Biochemist: Which surface of the target does this nanobody cover?

Structural biologist: A mostly helical face of a TfoX/Sxy family protein from Listeria booriae, where hydrophobic side chains lie among glutamates. Every structure and binding outcome here is computed rather than measured.

Biochemist: The target sequence is: MITLEEMPNIGDVLATRLRAAGIETPQELKRYGACLAFEKALLSYPDACVNMLFALEGAIQNIRWHQLSSSTKKELRQFYEEVKPTT

The starting nanobody is: EVQLLESGGGEVQPGGSLRLSCAASGWTFKYSSLSWYRQAPGKQREWVSTINPIREIAYAESVKGRFTISRDNAKNTLYLQMSSLRAEDTAVYYCAKGKSTALSVDESEMSYWGQGTLVTVKP

Modelled complex:
């Protein structure tokens, strides 16, 4: 069984944030998708940035986040701007 | 450009059934929650049902057991199967794209709306 930390873009810090959000396995992360997973993490980590969202989608696609297509990054940033806490 | 296009409305008799469809384009469909709302003549628009990206669902009490929301992420289409229709179900039905993945009932949490499809249940 591979762990969250064995996925691309997911180190110890991001894996901890996912587990705090109730997402413990790569299979669960893929099931929830990057956007739902990110929103769950915001409940405990309201300062999570858009790079975390990119990391999650890249992990699901099994690529490094900088390899995400520009259209995917644009859509993810638009989602991020809608759900991020206002400051 | 985000677009939502409802179809499937029409006239039915009490107790009848209709299936509404909402064709979506212009964003990655699986990223967001999707909702059905309806507006009867002379009334405020009211929430009917919401489905999130992993197909968790909420219904208004007035439609539980009679309406079924579903989504086909491969076809970018949202559905509402309506059965046991009543006169009070007569309304323009709208699909809406949520700002987030929440199962929200609040219209302020919706970012885009379709034009609506009319459902008429004959008296």
């Amino acid at each position: 069984m591979i762990t969250l930390e064995e996925m691309p873009n997911i180190g110890d810090v991001l894996a901890t944030r996912l587990r705090a959000a109730g997402i413990e396995t790569p299979q669960e992360l893929k099931r929830y998708g990057a956007c739902l997973a990110f929103e769950k993490a915001l409940l405990s980590y309201p300062d999570a940035c858009v790079n975390m969202l990119f990391a999650l989608e890249g992990a699901i696609q099994n690529i490094r986040w900088h390899q995400l297509s520009s259209s995917t990054k644009k859509e993810l940033r638009q989602f991020y701007e809608e759900v991020k806490p206002t400051t | 450009e985000v677009q939502l296009l409802e179809s499937g409305g029409g006239e039915v008799q009490p107790g009848g059934s209709l299936r509404l469809s909402c064709a979506a384009s212009g964003w990655t469909f699986k990223y967001s929650s999707l909702s059905w709302y309806r507006q009867a003549p002379g009334k405020q628009r009211e929430w009917v049902s919401t489905i999130n990206p992993i197909r968790e669902i909420a219904y208004a009490e007035s439609v539980k057991g009679r309406f079924t929301i579903s989504r086909d992420n491969a076809k970018n289409t949202l559905y509402l199967q309506m059965s046991s229709l009543r006169a009070e179900d007569t309304a323009v039905y709208y699909c809406a794209k949520g700002k987030s993945t929440a199962l929200s009932v609040d219209e302020s949490e919706m970012s885009y709306w379709g034009q609506g499809t009319l459902v008429t249940v004959k008296p």

Numbering runs sequentially along each chain, without an antibody scheme. What happens in the first trial, Trp27 to Phe in the binder's CDR1?

Structural biologist: Trp27 only grazes target Glu75. The variant ranks worse than the start and has no reliable bound pose. So slight a contact doesn't explain the result.

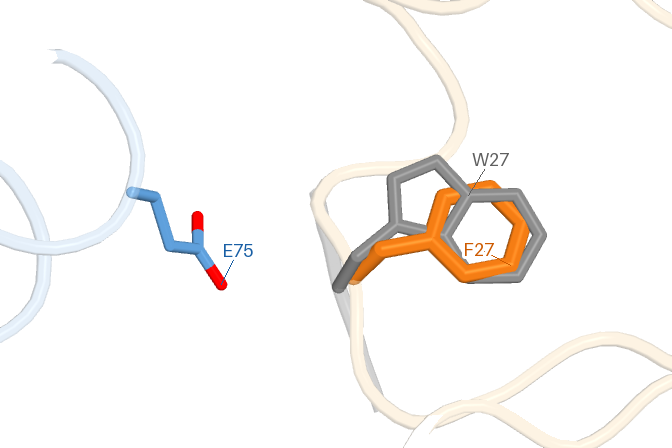
Trp27 to Phe overlaid on the earlier pose near target Glu75, with the old side chain gray, the new one orange and the target blue. Dashes in these pictures mark polar contacts in a single prediction; the text counts only contacts that most of the models share.

Biochemist: What about Ile54 to Val, Ser100 to Arg and Thr101 to Asp together?

Structural biologist: Ile54, in CDR2, rests against target Tyr32 and Leu36. In CDR3, Ser100 and Thr101 hydrogen-bond to target Glu39, and Thr101 also nestles against target Cys35, Leu36 and Phe79. Predicted binding is weaker, with no dependable pose. Aspartate may repel Glu39, but its effect isn't isolated.

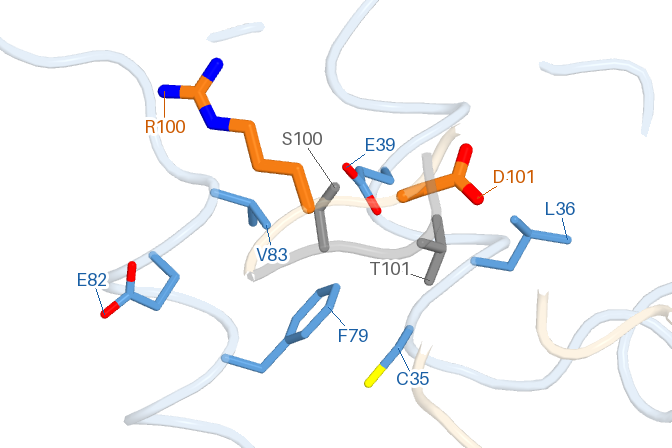
Thr101 to Asp and Ser100 to Arg, overlaid near target Glu39 and Phe79.

Biochemist: And Ser100 to Asp alone?

Structural biologist: This replaces the serine bonded to target Glu39, and is expected to hurt. The new contacts are uncertain, but a carboxylate beside another carboxylate probably turns attraction into repulsion.

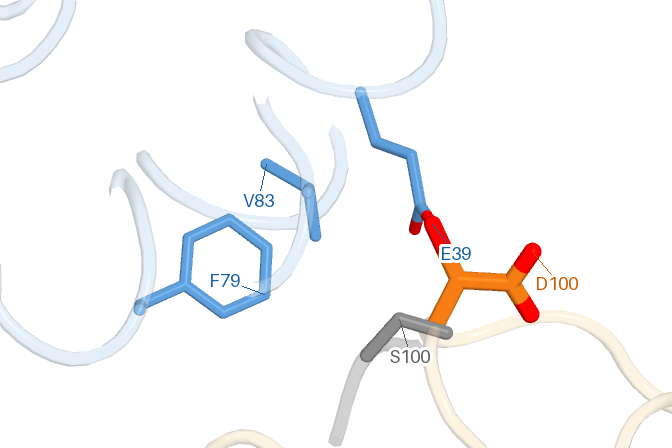
Ser100 to Asp near target Glu39, Phe79 and Val83.

Biochemist: How does Tyr31 to Lys fare?

Structural biologist: The binder's Tyr31, in CDR1, lies against target Cys35, Glu75 and Leu76. The variant is predicted to bind more weakly and cannot be placed with confidence. Despite the nearby glutamate, a flexible positive chain seems a poor substitute for a flat ring.

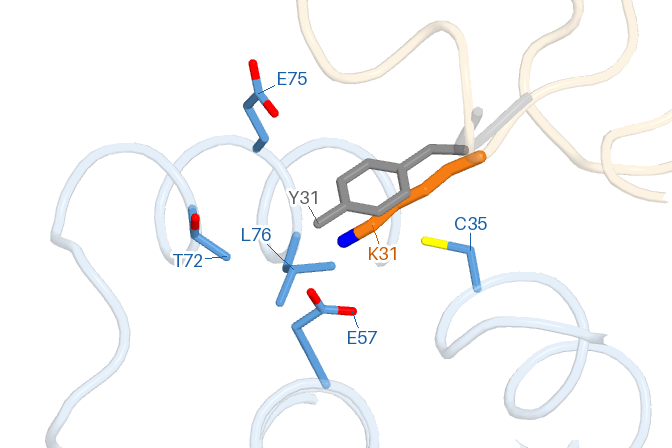
Tyr31 to Lys, overlaid near target Cys35, Glu75 and Leu76.

Biochemist: Suppose Tyr31 to Glu comes with Thr101 to Ser and Tyr112 to Trp?

Structural biologist: Tyr31 and Thr101 both meet the target around Cys35, while Tyr112, in CDR3, has no consistent contact. The combination ranks worse, and its pose is unresolved. Losing the ring at 31 and the methyl at 101 could strip away hydrophobic packing.

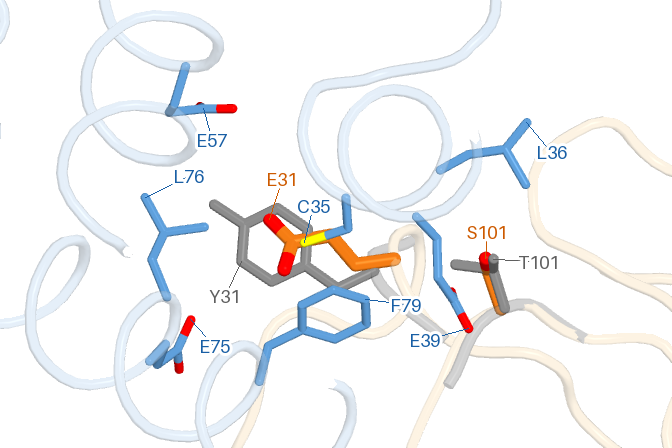
Tyr31 to Glu and Thr101 to Ser, overlaid near target Cys35, Glu39 and Glu75.

Biochemist: And Tyr31 to Ala, Lys99 to Arg and Thr101 to Ala?

Structural biologist: Besides those same neighbours of target Cys35, this changes CDR3's Lys99, which leans on target Glu82. Predicted binding is weaker, without a trustworthy pose. Arginine keeps the charge, so I suspect the alanines, which would leave gaps.

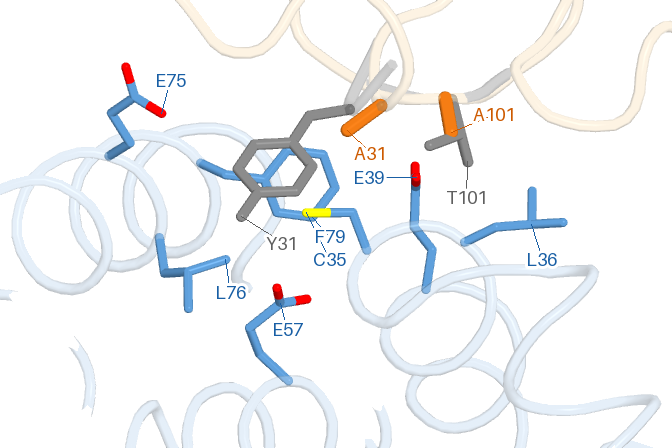
Tyr31 to Ala and Thr101 to Ala, overlaid near target Cys35, Leu76 and Phe79.

Biochemist: What of Thr28 to Asn, Ile54 to Phe and Lys99 to Tyr?

Structural biologist: Thr28, in CDR1, hydrogen-bonds to target Glu75 through backbone and side chain. Ile54 touches target Tyr32 and Leu36, and Lys99 target Glu82. The variant ranks worse, with no clear placement. Phenylalanine may crowd the space at 54, though any of these replacements could be responsible.

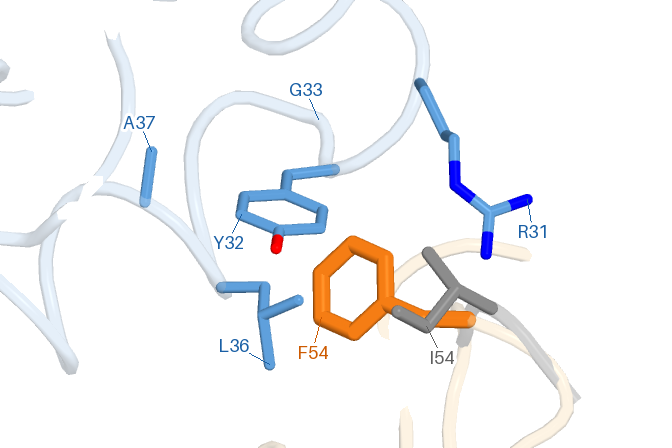
Ile54 to Phe, overlaid near target Arg31, Tyr32 and Leu36.

Biochemist: How about Trp27 to Gln, Ile54 to Leu and Ser100 to Leu?

Structural biologist: Trp27 brushes target Glu75, Ile54 meets target Tyr32 and Leu36, and Ser100 bonds to target Glu39. The set is expected to hurt, and yields no reliable pose. Leucine at 100 has no hydroxyl to offer the glutamate, which is one plausible cost.

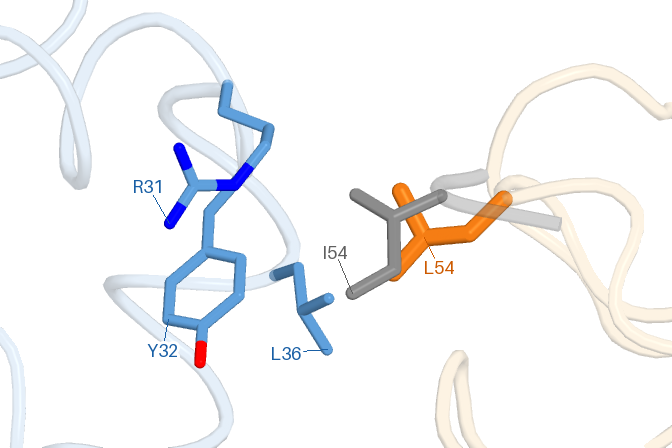
Ile54 to Leu near target Arg31, Tyr32 and Leu36.

Biochemist: What does Thr101 to Ile do by itself?

Structural biologist: Thr101 combines packing against target Cys35, Leu36 and Phe79 with hydrogen bonding to Glu39. The variant is predicted to bind more weakly, its contacts uncertain. Isoleucine keeps the branching but swaps the hydroxyl for a larger nonpolar group, suggesting that polarity, small size or both matter.

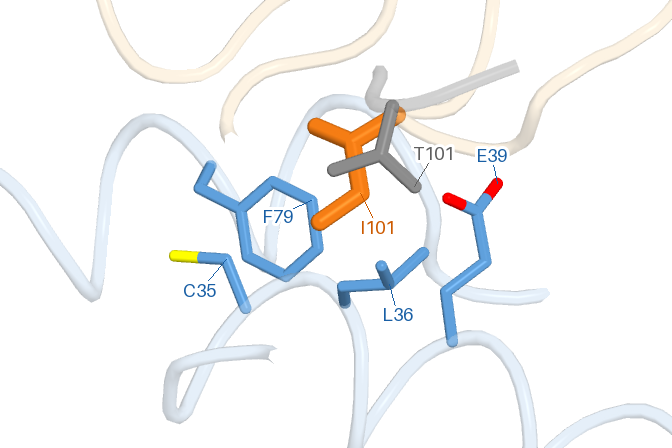
Thr101 to Ile near target Cys35, Leu36, Glu39 and Phe79.

Biochemist: And Gly26 to Ala, Tyr31 to Trp and Ile54 to Pro?

Structural biologist: Gly26, in CDR1, has no regular partner. Tyr31 meets target Cys35, Glu75 and Leu76, and Ile54 target Tyr32 and Leu36. This ranks worse, with no convincing pose. Tryptophan may be too bulky, or the other replacements may distort their loops.

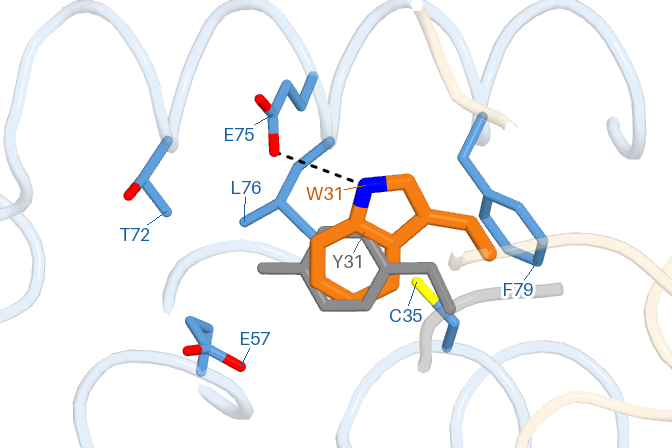
Tyr31 to Trp near target Cys35, Glu57 and Leu76.

Biochemist: What about Thr101 to Tyr?

Structural biologist: The threonine sits between target Glu39 and the hydrophobic patch around Leu36. Predicted binding is weaker, and the placement is unclear. Tyrosine has a hydroxyl too, but its ring probably holds it too far out and overfills the site.

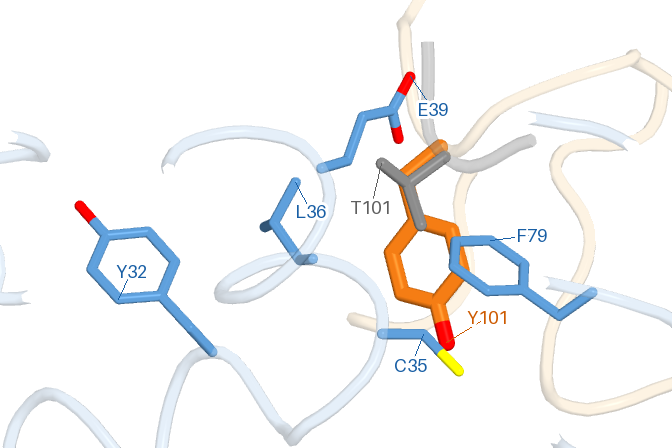
Thr101 to Tyr near target Leu36, Glu39 and Phe79.

Biochemist: And Ile54 to Glu?

Structural biologist: Ile54 covers part of target Tyr32 and Leu36. The replacement is expected to hurt. No dependable pose emerges, but pressing a charge onto that largely nonpolar surface would likely cost hydration for little return.

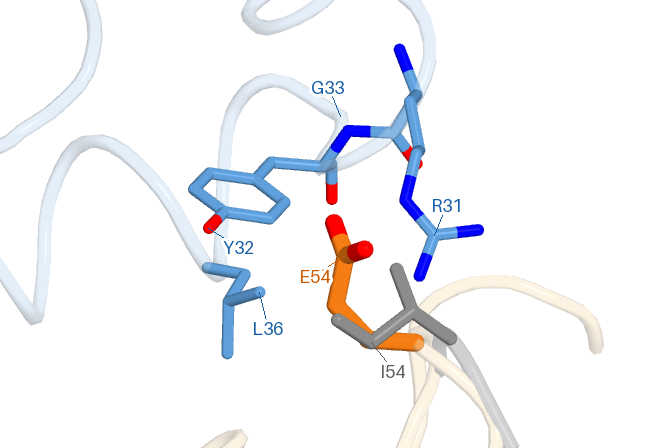
Ile54 to Glu, overlaid near target Arg31, Tyr32 and Leu36.

Biochemist: How do Lys99 to Tyr, Ser100 to Tyr and Thr101 to Lys fare?

Structural biologist: The original stretch touches target Glu82, bonds to Glu39 and covers the Leu36 patch. The variant ranks worse and can't be positioned reliably. Lysine could in principle pair with Glu39, but these larger side chains may not fit.

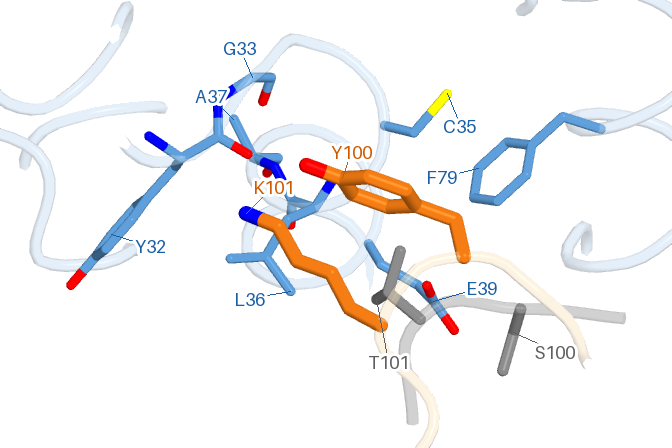
Thr101 to Lys and Ser100 to Tyr, overlaid near target Leu36, Glu39 and Phe79.

Biochemist: What about Ile54 to Leu, Ser100 to Asp and Thr101 to Val?

Structural biologist: Ile54 and Thr101 share target Leu36, while Ser100 and Thr101 share target Glu39. Predicted binding is weaker, with the pose in doubt. Asp100 already ranks worse alone, so this says little about leucine or valine individually.

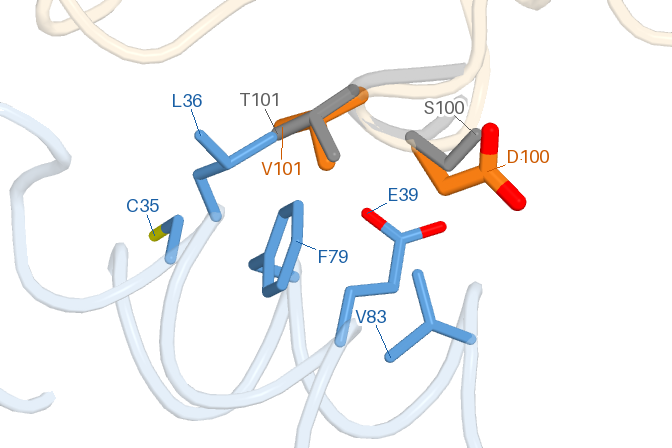
Thr101 to Val and Ser100 to Asp, overlaid near target Leu36, Glu39 and Phe79.

Biochemist: And Arg55 to Asp?

Structural biologist: Arg55, in CDR2, has no consistent target contact. The variant is predicted to bind more tightly than the start and becomes the current lead. Asp55 has no regular partner either, but binder Tyr31 now packs against and hydrogen-bonds to target Glu57, and binder Tyr112 bonds to target Gln78. The effect looks indirect, perhaps through loop shape or local charge.

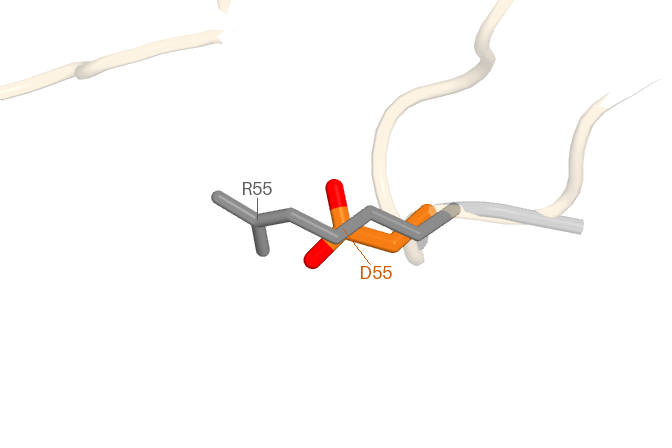
Arg55 to Asp, with no target residue close enough to draw.

Biochemist: On that lead, what about Trp27 to Phe, Thr28 to Ile and Leu34 to Met?

Structural biologist: All lie in CDR1. Trp27 skims target Glu75, Thr28 hydrogen-bonds to it, and Leu34 has no steady contact. The combination ranks better, and all its replacements carry forward.

Ile28 now lies against target Glu75 and Leu76, Phe27 still only skims Glu75, and Met34 finds no partner. Binder Tyr31 trades target Glu75 and Leu76 for Gly33 and Ala34, and binder Tyr112 loses its bond to target Gln78. Nonpolar packing at 28 may outweigh the lost hydrogen bonds, though that isn't isolated. Phe27 ranks worse alone in the starting design, so it may depend on context or simply be carried along.

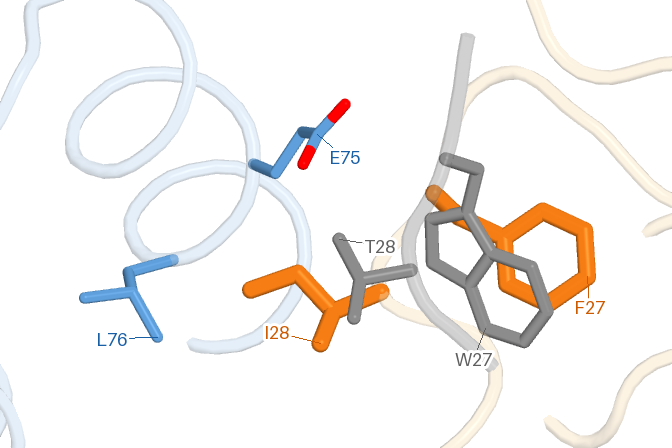
Thr28 to Ile and Trp27 to Phe near target Glu75 and Leu76.

Biochemist: What comes of Ile57 to Thr, Ala102 to Phe and Glu109 to Asp?

Structural biologist: Binder Ile57 is in CDR2 and the others are in CDR3, none touching the target consistently. Predicted binding is stronger, making this the current lead. Phe102 spreads across target Leu36, Glu39, Lys40 and Leu43, while Thr57 and Asp109 have no steady contacts and binder Lys99 leaves target Glu82. The ring plausibly helps by covering the leucines and the hydrocarbon stems of the charged residues, but the other replacements may contribute.

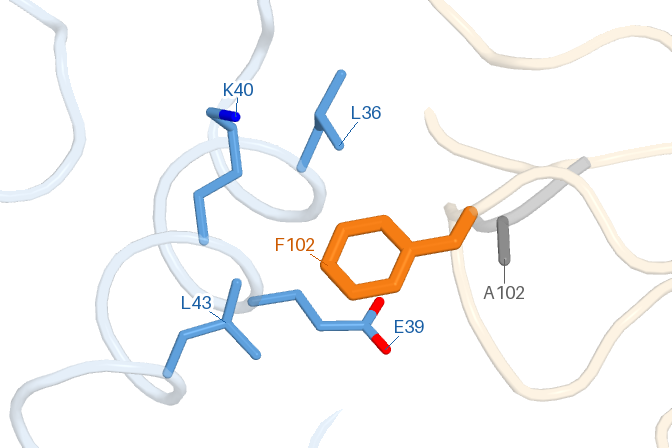
Ala102 to Phe near target Leu36, Glu39, Lys40 and Leu43.

Biochemist: And Ile28 to Gly, Thr101 to Pro and Phe102 to Arg?

Structural biologist: Ile28 rests on target Glu75 and Leu76, Thr101 bonds to target Glu39 beside Cys35, and Phe102 covers the patch just described. The variant ranks far worse than the current lead, which stays.

Gly28 only brushes target Glu75 and Gln78. Pro101 touches target Leu36, Glu39 and Phe79 but has neither hydroxyl nor backbone NH, and the hydrogen bonds vanish. Arg102 forms a salt bridge with Glu39 while giving up the rest of the patch. Binder Gly26 gains a backbone bond to target Gln78, and binder Tyr31 shifts back to target Glu75 and Leu76. The new polar contacts apparently cannot repay the lost packing and hydrogen bonding.

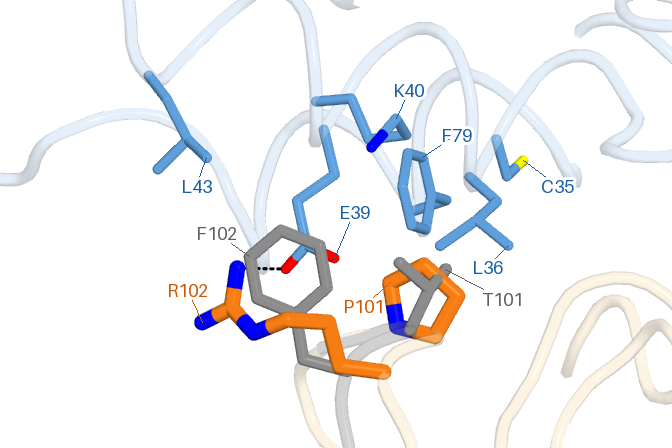
Thr101 to Pro and Phe102 to Arg near target Leu36, Glu39, Leu43 and Phe79.

Biochemist: Which design ranks best overall?

Structural biologist: The one carrying Trp27 to Phe, Thr28 to Ile, Leu34 to Met, Arg55 to Asp, Ile57 to Thr, Ala102 to Phe and Glu109 to Asp. It ranks far better than the start, with moderate confidence in its predicted interface.

Its sequence is: EVQLLESGGGEVQPGGSLRLSCAASGFIFKYSSMSWYRQAPGKQREWVSTINPIDETAYAESVKGRFTISRDNAKNTLYLQMSSLRAEDTAVYYCAKGKSTFLSVDESDMSYWGQGTLVTVKP

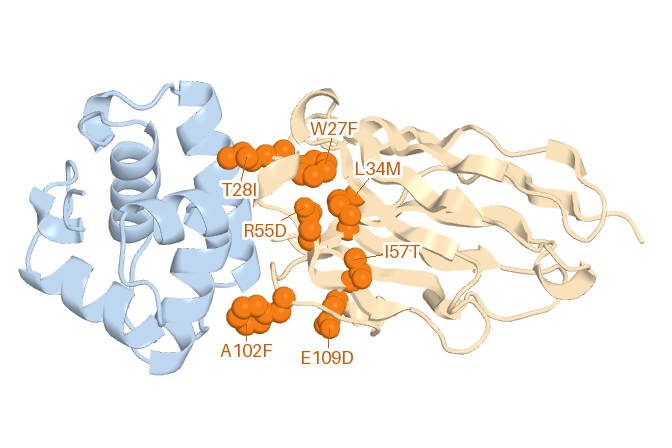
The whole final complex, with the target pale blue, the binder pale orange and side chains that differ from the start as orange spheres.

Biochemist: So what does this target want from a binder?

Structural biologist: The predictions favor small hydroxyl side chains at binder positions 100 and 101, bonded to target Glu39 and surrounded by nonpolar packing. In the best design, aromatic Phe102 covers target Leu36 and Leu43, branched Ile54 meets target Arg31, Tyr32 and Leu36, and Ile28 meets target Glu75 and Leu76. Binder Tyr31 supplies a ring against target Gly33 through Cys35 and a hydrogen bond to Glu57, while binder Lys97 forms a salt bridge with target Glu82. Aspartate is favored over arginine at binder position 55, even without steady contact.

The predictions disfavor acids at binder positions 54 and 100, lysine at 31 and larger side chains at 101. Less certainly, since those replacements come grouped, they argue against giving up the packing at 28 and 102, even in exchange for a salt bridge.